# Side-chain replacements in a minibinder against a DUF86 protein

The target was a DUF86 domain-containing protein from Bacillota.

Target sequence: MVNYIILNRSEKIDRALNRVYEVYDNDPSNLDDYTKQDSIILNIQRACEATIDLAMHIVAGKVMFKSEE

Starting binder sequence: VIEALEELRDAAKRSTQIDEDFKGGLLSDDEFLRENREVADALDTILAELKAVIFEIVVSLGRRKGLSDEEVEAIYQGHVEAINRKFAEFRAAV

Backbone model:
């Protein structure tokens, strides 16, 4: 069975990346566009947090889930 | 920016693969820990790059709004505090 937490975190990462791709549009000058700045920051932040959460969940799962089989 | 985000996604995929390999019996406990330490090393670099991008954007926003250096720093910390806290916890765990 697929781990729901891992799937959920992976989807959040993908969604955040796609939004940065859309707003950034491979144009570095969009980082200076006032209307786009808040969206880019938020999605970078979300992607970073989700990736760390996923990695930590996997490490913590080894220790904790071993006792819960 | 795009390149660093792709590296971030790749790190997440690597973590998932490590988990799958371990549950599939392909990794010893020592190999699992070592692989996760490699992920932590990669994340250290990737997160530094992405936080620098966040800082650059917050500086640009602060310049437009006439914010003081202290206000810019506070906004930046508001965006990265959870990243810093979560990564420190992960780094300590591996």
């Amino acid at each position: 069975m697929v781990n729901y937490i891992i799937l959920n975190r992976s989807e959040k990462i993908d969604r955040a990346l796609n939004r940065v791709y859309e707003v950034y549009d491979n144009d570095p000058s969009n980082l200076d566009d006032y209307t786009k700045q808040d969206s880019i920051i938020l999605n970078i932040q979300r992607a970073c947090e989700a990736t760390i959460d996923l990695a930590m969940h996997i490490v913590a799962g080894k220790v904790m889930f071993k006792s819960e089989e | 920016v795009i390149e660093a985000l792709e590296e971030l996604r790749d790190a997440a995929k690597r973590s998932t693969q490590i988990d799958e390999d371990f549950k599939g019996g392909l990794l010893s406990d020592d190999e699992f820990l070592r692989e996760n330490r490699e992920v932590a090393d990669a994340l250290d670099t990737i997160l530094a790059e992405l936080k620098a991008v966040i800082f650059e954007i917050v500086v640009s926003l602060g310049r437009r709004k006439g914010l003081s250096d202290e206000e810019v720093e506070a906004i930046y910390q508001g965006h990265v505090e959870a990243i810093n806290r979560k990564f420190a916890e992960f780094r300590a765990a591996v």

All structures and binding outcomes here came from computation, not measurement.

## Trial 1: I2V

Binder Ile2, in helix 1, rested against target Tyr21 and Tyr24. The predicted affinity with I2V exceeded that of the start, making this the running best. Valine kept both tyrosines, suggesting a smaller side chain sufficed, and binder Asp29 gained a distant salt bridge to target Lys66.

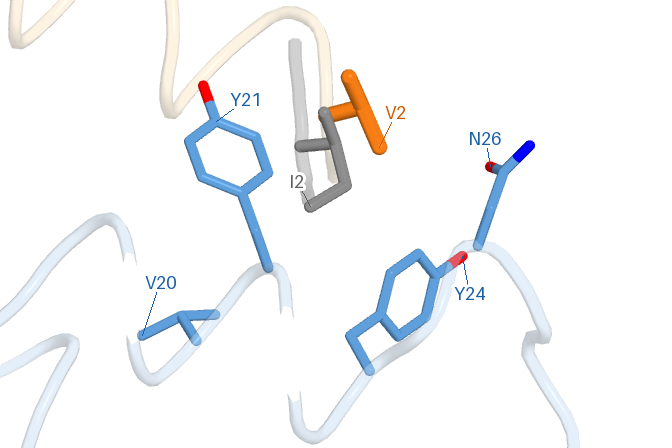
I2V, with the old side chain gray, the new one orange, and target Val20, Tyr21, Tyr24 and Asn26 blue. Throughout, dashed lines are the polar contacts of just the one model drawn; a bond that most other predictions lack is treated as absent in the text.

## Trial 2: V2F/A12M

In helix 1, Val2 touched the same target tyrosines, while Ala12 grazed target Ile13, Thr51 and Leu54. With V2F/A12M introduced, predicted affinity fell. Phenylalanine added target Asp25 and methionine met target Ser10, Ile13 and Leu54, but binder Val1, Ile57 and Ser60 lost contacts. Either larger residue may have shifted the fit.

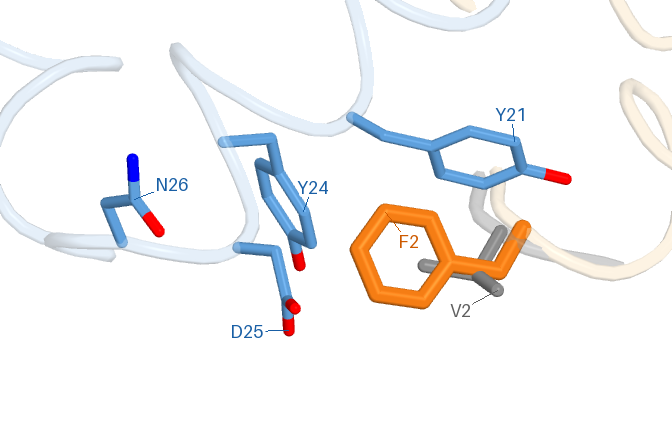
V2F beside target Tyr21, Tyr24 and Asp25.

## Trial 3: I57S

Ile57, in helix 2, nestled among target Leu31, Gln37, Ile40 and Ile41. I57S seemed to diminish predicted affinity sharply. Serine kept only Ile41 and a backbone hydrogen bond to Gln37, probably leaving this largely hydrophobic patch underfilled.

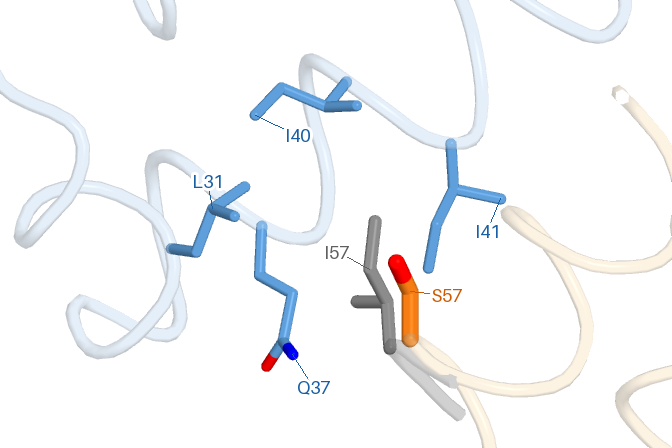
I57S among target Leu31, Gln37, Ile40 and Ile41.

## Trial 4: E56R

Glu56, in helix 2, scarcely reached target Leu31. The computed verdict on E56R was improved binding, and it joined I2V in the running best. Arginine lay against Leu31, perhaps helped by its longer chain, and binder Lys23 gained contact with target Phe65.

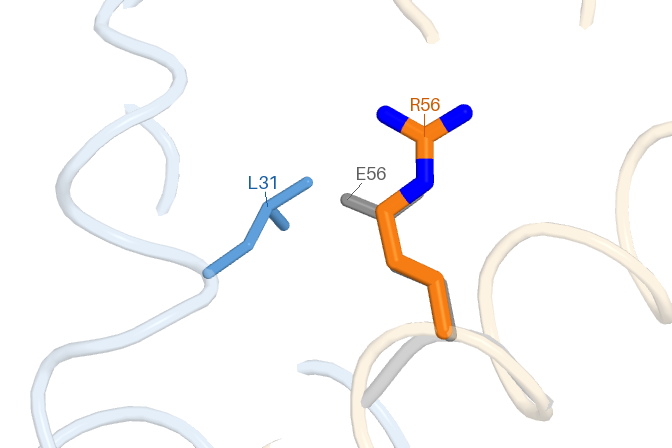
E56R beside target Leu31.

## Trial 5: R9Y/S60A

Arg9, in helix 1, touched target Leu17, formed a salt bridge with Asp14 and hydrogen-bonded to Asn18. Ser60, in helix 2, hydrogen-bonded to target Asp32 and Gln37. The R9Y/S60A change seemed to hurt predicted binding badly. Tyrosine kept only Leu17, and alanine lacked serine's bonding hydroxyl. The polar losses probably mattered, though neither replacement was tested alone.

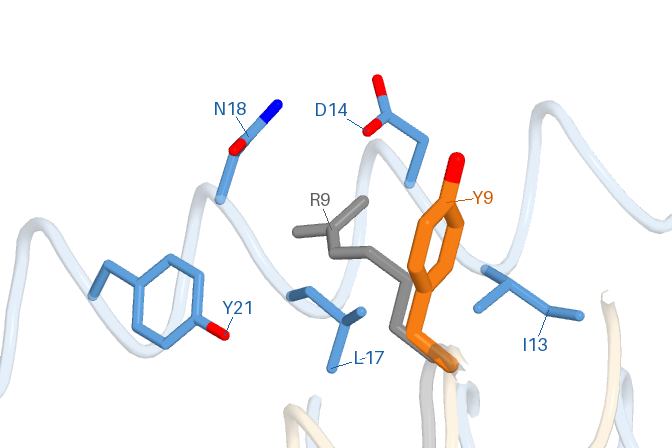
R9Y near target Asp14, Leu17 and Asn18.

## Trial 6: F22L

Phe22, in helix 1, leaned on target Lys62 and Phe65. The modelled affinity with F22L roughly equalled that of the running best, which stayed unchanged. Leucine held Lys62 but lost Phe65, suggesting the aromatic pairing was dispensable.

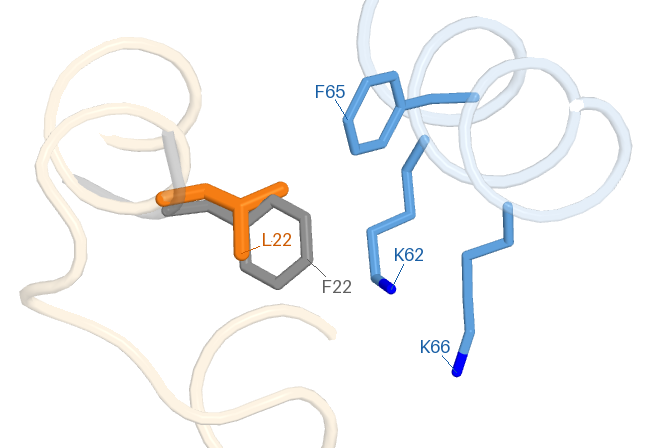
F22L near target Lys62, Phe65 and Lys66.

## Trial 7: K23S/I83E

Lys23, in helix 1, touched target Phe65, and Ile83, in helix 3, sat against target Gln45 and Cys48. With K23S/I83E introduced, predicted affinity fell steeply. No reliable bound arrangement emerged. Burying a charge at binder position 83 was a plausible cause, but this pair could not establish it.

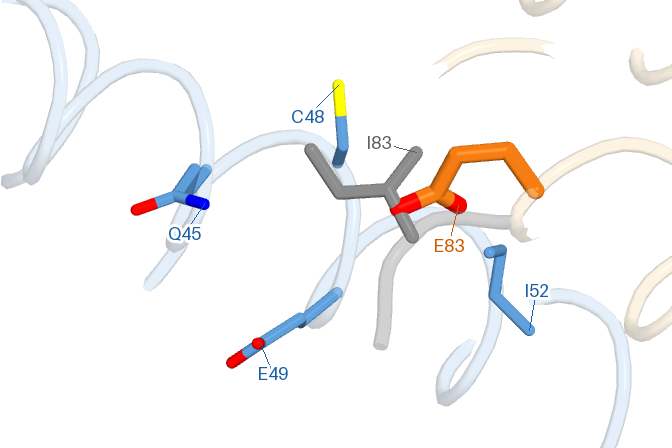
I83E with target Gln45, Cys48, Glu49 and Ile52.

## Trial 8: V1L/H79Y

Val1, at the binder's tip, touched target Tyr24. His79, in helix 3, contacted target Ile41 and Gln45, hydrogen-bonding to the latter. V1L/H79Y seemed to diminish predicted affinity. Both new residues preserved the packing, but tyrosine lost the side-chain bond to Gln45, which may explain the decline.

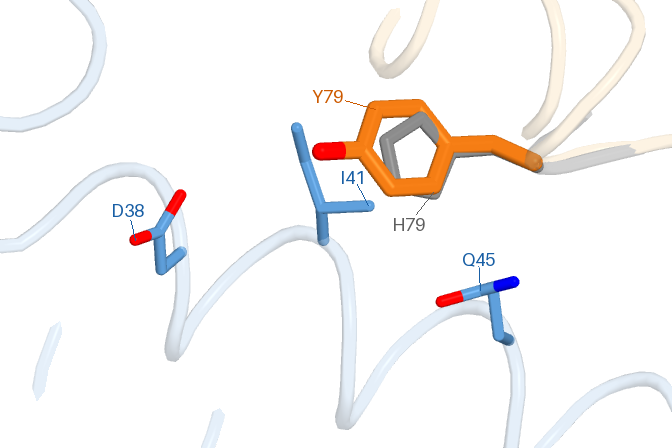
H79Y near target Asp38, Ile41 and Gln45.

## Trial 9: H79L

Binder His79, the partner of target Ile41 and Gln45, was next replaced alone. The computed verdict on H79L was greatly reduced binding. Leucine retained Ile41 and a backbone hydrogen bond to Gln45, but lost the packing and side-chain bond with that glutamine. Histidine apparently supplied both shape and polarity.

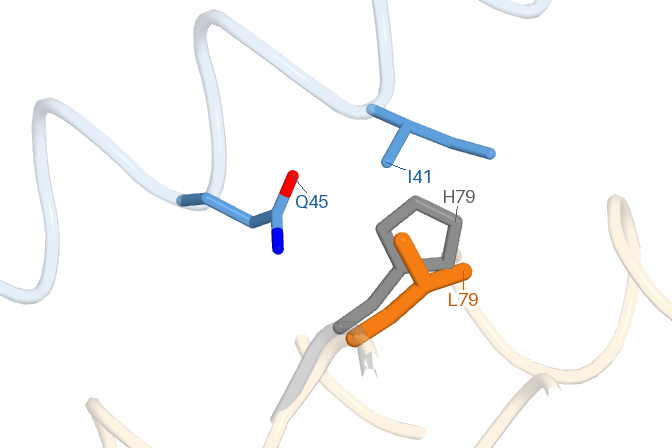
H79L beside target Ile41 and Gln45.

## Trial 10: I57L/A82R

Binder Ile57 contacted target Leu31, Gln37, Ile40 and Ile41, while Ala82, in helix 3, touched target Glu49. The I57L/A82R change seemed to hurt modelled binding severely. Arginine gained a salt bridge to Glu49, but leucine lost Gln37. Isoleucine's branching may have mattered, although the arginine could also have been responsible.

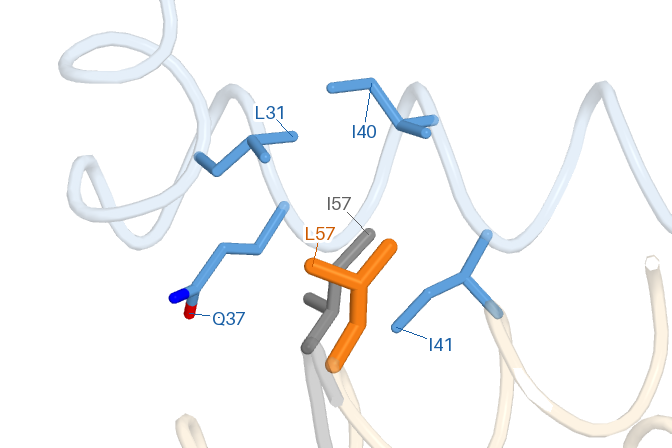
I57L among target Leu31, Gln37, Ile40 and Ile41.

## Trial 11: I83K

Binder Ile83 lay against target Gln45 and Cys48. The predicted affinity with I83K trailed far behind that of the running best. As with glutamate there, the complex could not be modelled reliably. Poor results with either charge suggested that the site needed a nonpolar side chain.

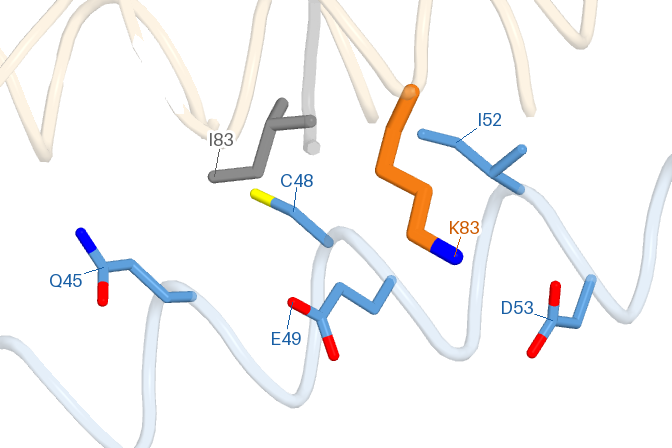
I83K with target Gln45, Cys48, Glu49 and Ile52.

## Trial 12: S15L/T16I

In helix 1, Ser15 brushed target Ala55 and Ile58, and Thr16 touched target Leu54. With S15L/T16I introduced, predicted affinity held steady, and neither was kept. Leucine met target Leu54 and Ala55, and isoleucine added target Ile6. Lost contacts with target Phe65 may have offset the extra packing.

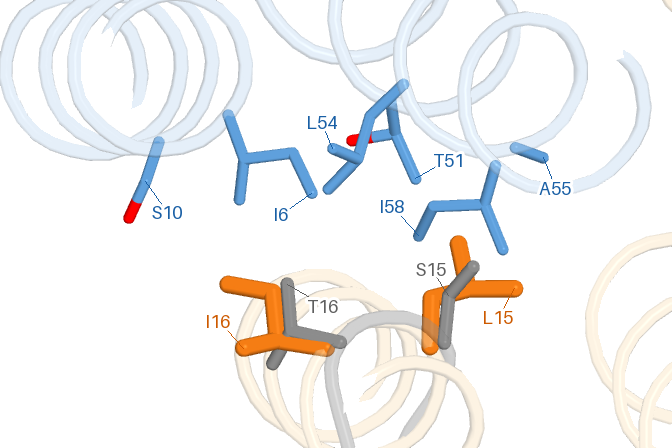
S15L/T16I near target Ile6, Leu54, Ala55 and Ile58.

## Trial 13: L5E/L61Y

Leu5, in helix 1, sat among target Leu17, Val20 and Tyr21, while Leu61, in helix 2, skimmed target Gln37 and Ile41. L5E/L61Y seemed to lower predicted affinity. Glutamate kept the same neighbors, and tyrosine only grazed Gln37. A carboxylate in hydrophobic surroundings was a likely cost, though it was not isolated.

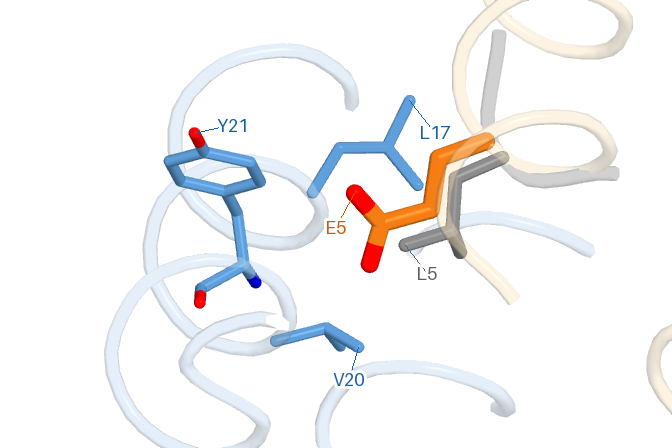
L5E among target Leu17, Val20 and Tyr21.

## Trial 14: S15L

Binder Ser15, in light contact with target Ala55 and Ile58, was now replaced alone. The computed verdict on S15L was essentially unchanged binding, so serine stayed. Leucine again reached target Leu54 and Ala55, suggesting that more hydrophobic surface there offered little net benefit.

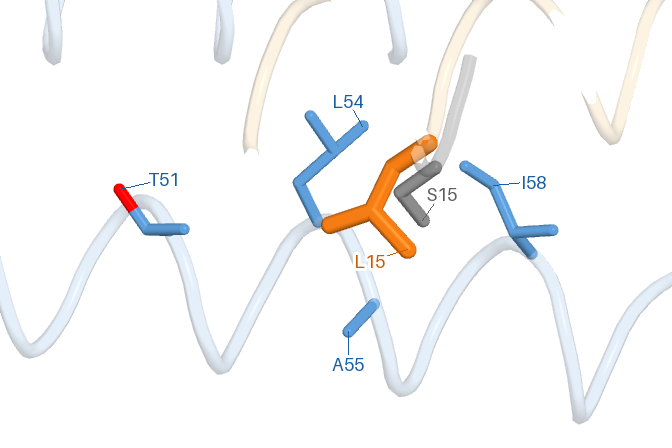
S15L near target Thr51, Leu54, Ala55 and Ile58.

## Trial 15: F90W

Phe90, in helix 3, covered target Ala55, Met56 and Val59. The F90W change seemed to hurt predicted binding. Tryptophan lost Val59, and binder Ala93 parted from target Met56. The larger ring probably fitted this patch less closely.

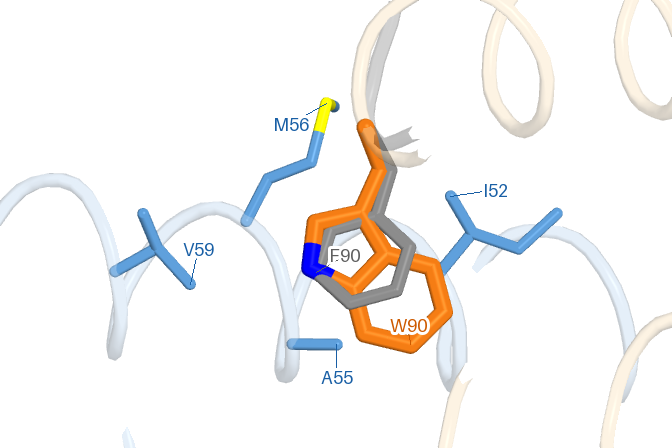
F90W against target Ile52, Ala55, Met56 and Val59.

## Trial 16: R9H

Binder Arg9 engaged target Asp14, Leu17 and Asn18. The modelled affinity with R9H about matched that of the running best, and arginine stayed. Histidine kept Leu17 and hydrogen-bonded to Asp14, so the salt bridge and the Asn18 bond appeared nonessential.

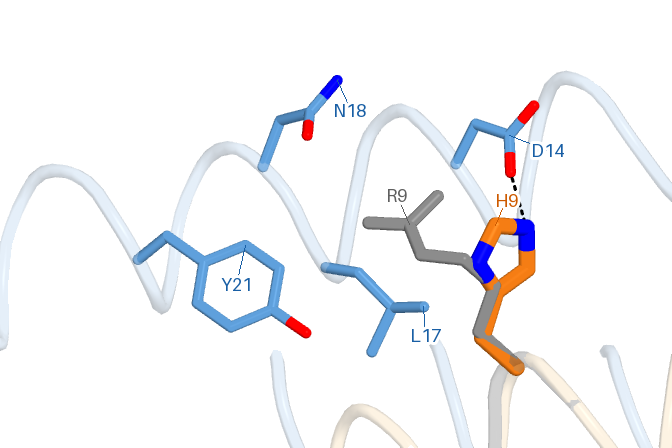
R9H near target Asp14, Leu17 and Asn18.

## Trial 17: E6D/L61Q

Glu6, in helix 1, hardly reached target Tyr21, and binder Leu61 only skimmed target Gln37 and Ile41. With E6D/L61Q introduced, predicted affinity rose, and both entered the running best. Aspartate made backbone and side-chain hydrogen bonds with Tyr21, while glutamine settled against Gln37 and hydrogen-bonded to target Asp38. Better polar pairing at either site could explain the gain.

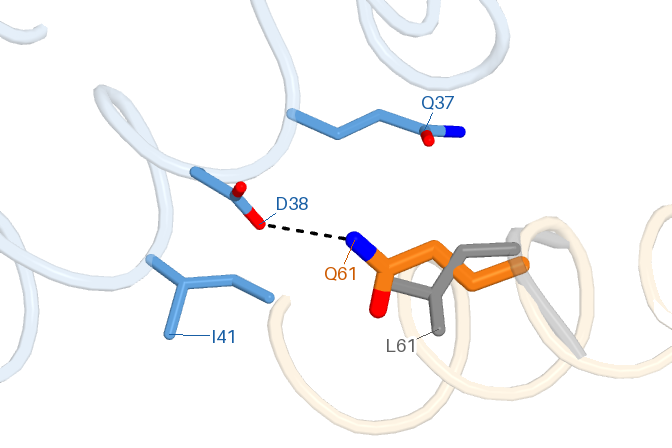
L61Q near target Gln37, Asp38 and Ile41.

## Trial 18: F22W

Binder Phe22 still rested on target Lys62 and Phe65. F22W seemed to leave predicted affinity intact and was not adopted. Tryptophan kept both partners, consistent with a site that accepted various large hydrophobic residues.

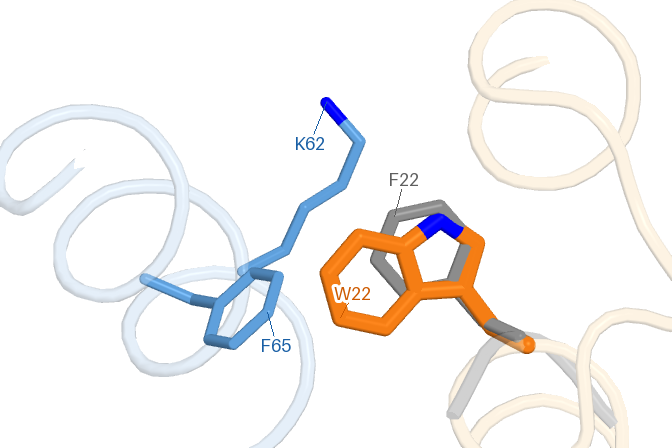
F22W beside target Lys62 and Phe65.

## Trial 19: F32W

Phe32, in helix 2, contacted target Ile58, Val59 and Lys62. The computed verdict on F32W was much the same binding, so phenylalanine stayed. Tryptophan lost Ile58, while binder Asp29 gained a salt bridge to target Lys62, possibly compensating.

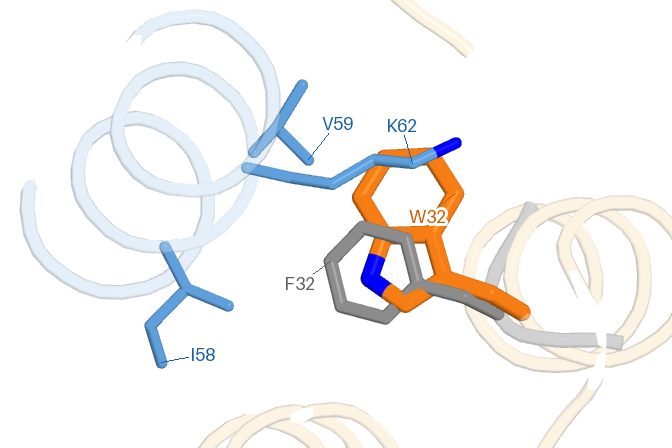
F32W near target Ile58, Val59 and Lys62.

## The overall best design

The best design carried I2V/E6D/E56R/L61Q and was predicted to bind far better than the start.

Final binder sequence: VVEALDELRDAAKRSTQIDEDFKGGLLSDDEFLRENREVADALDTILAELKAVIFRIVVSQGRRKGLSDEEVEAIYQGHVEAINRKFAEFRAAV

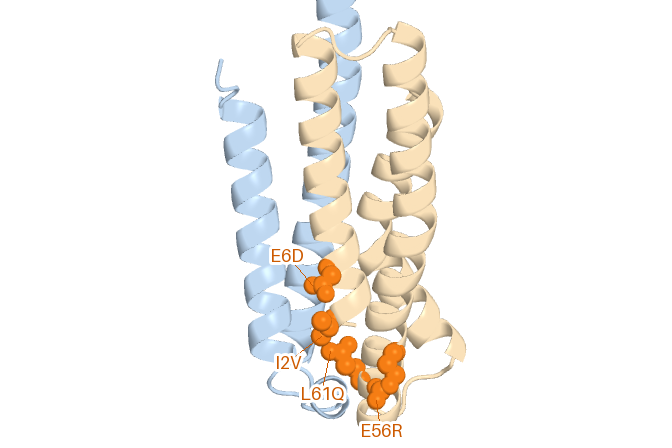
The final complex, with the target pale blue, the binder pale orange and the side chains of I2V/E6D/E56R/L61Q as orange spheres.

## What this target wanted from a binder

The predictions favored closely fitted hydrophobic residues: binder Ile57 against target Leu31, Ile40 and Ile41, binder Ile83 against target Cys48, and binder Phe90 over target Ala55, Met56 and Val59. Binder Leu5 probably belonged with them. At binder position 79 they favored histidine, hydrogen-bonded to target Gln45.

Around that core, they favored a compact valine at binder position 2 and arginine at 56, which formed a salt bridge with target Asp32 in the final model. The binder's hydrogen-bonding Asp6, Ser60 and Gln61 also looked useful, though that evidence came from paired replacements.

Binder positions 15, 22 and 32 tolerated the hydrophobic alternatives tried, and position 9 accepted histidine, all without predicted gain. The predictions argued against a charge at binder position 83, a small polar residue at 57, leucine at 79 and a larger ring at 90.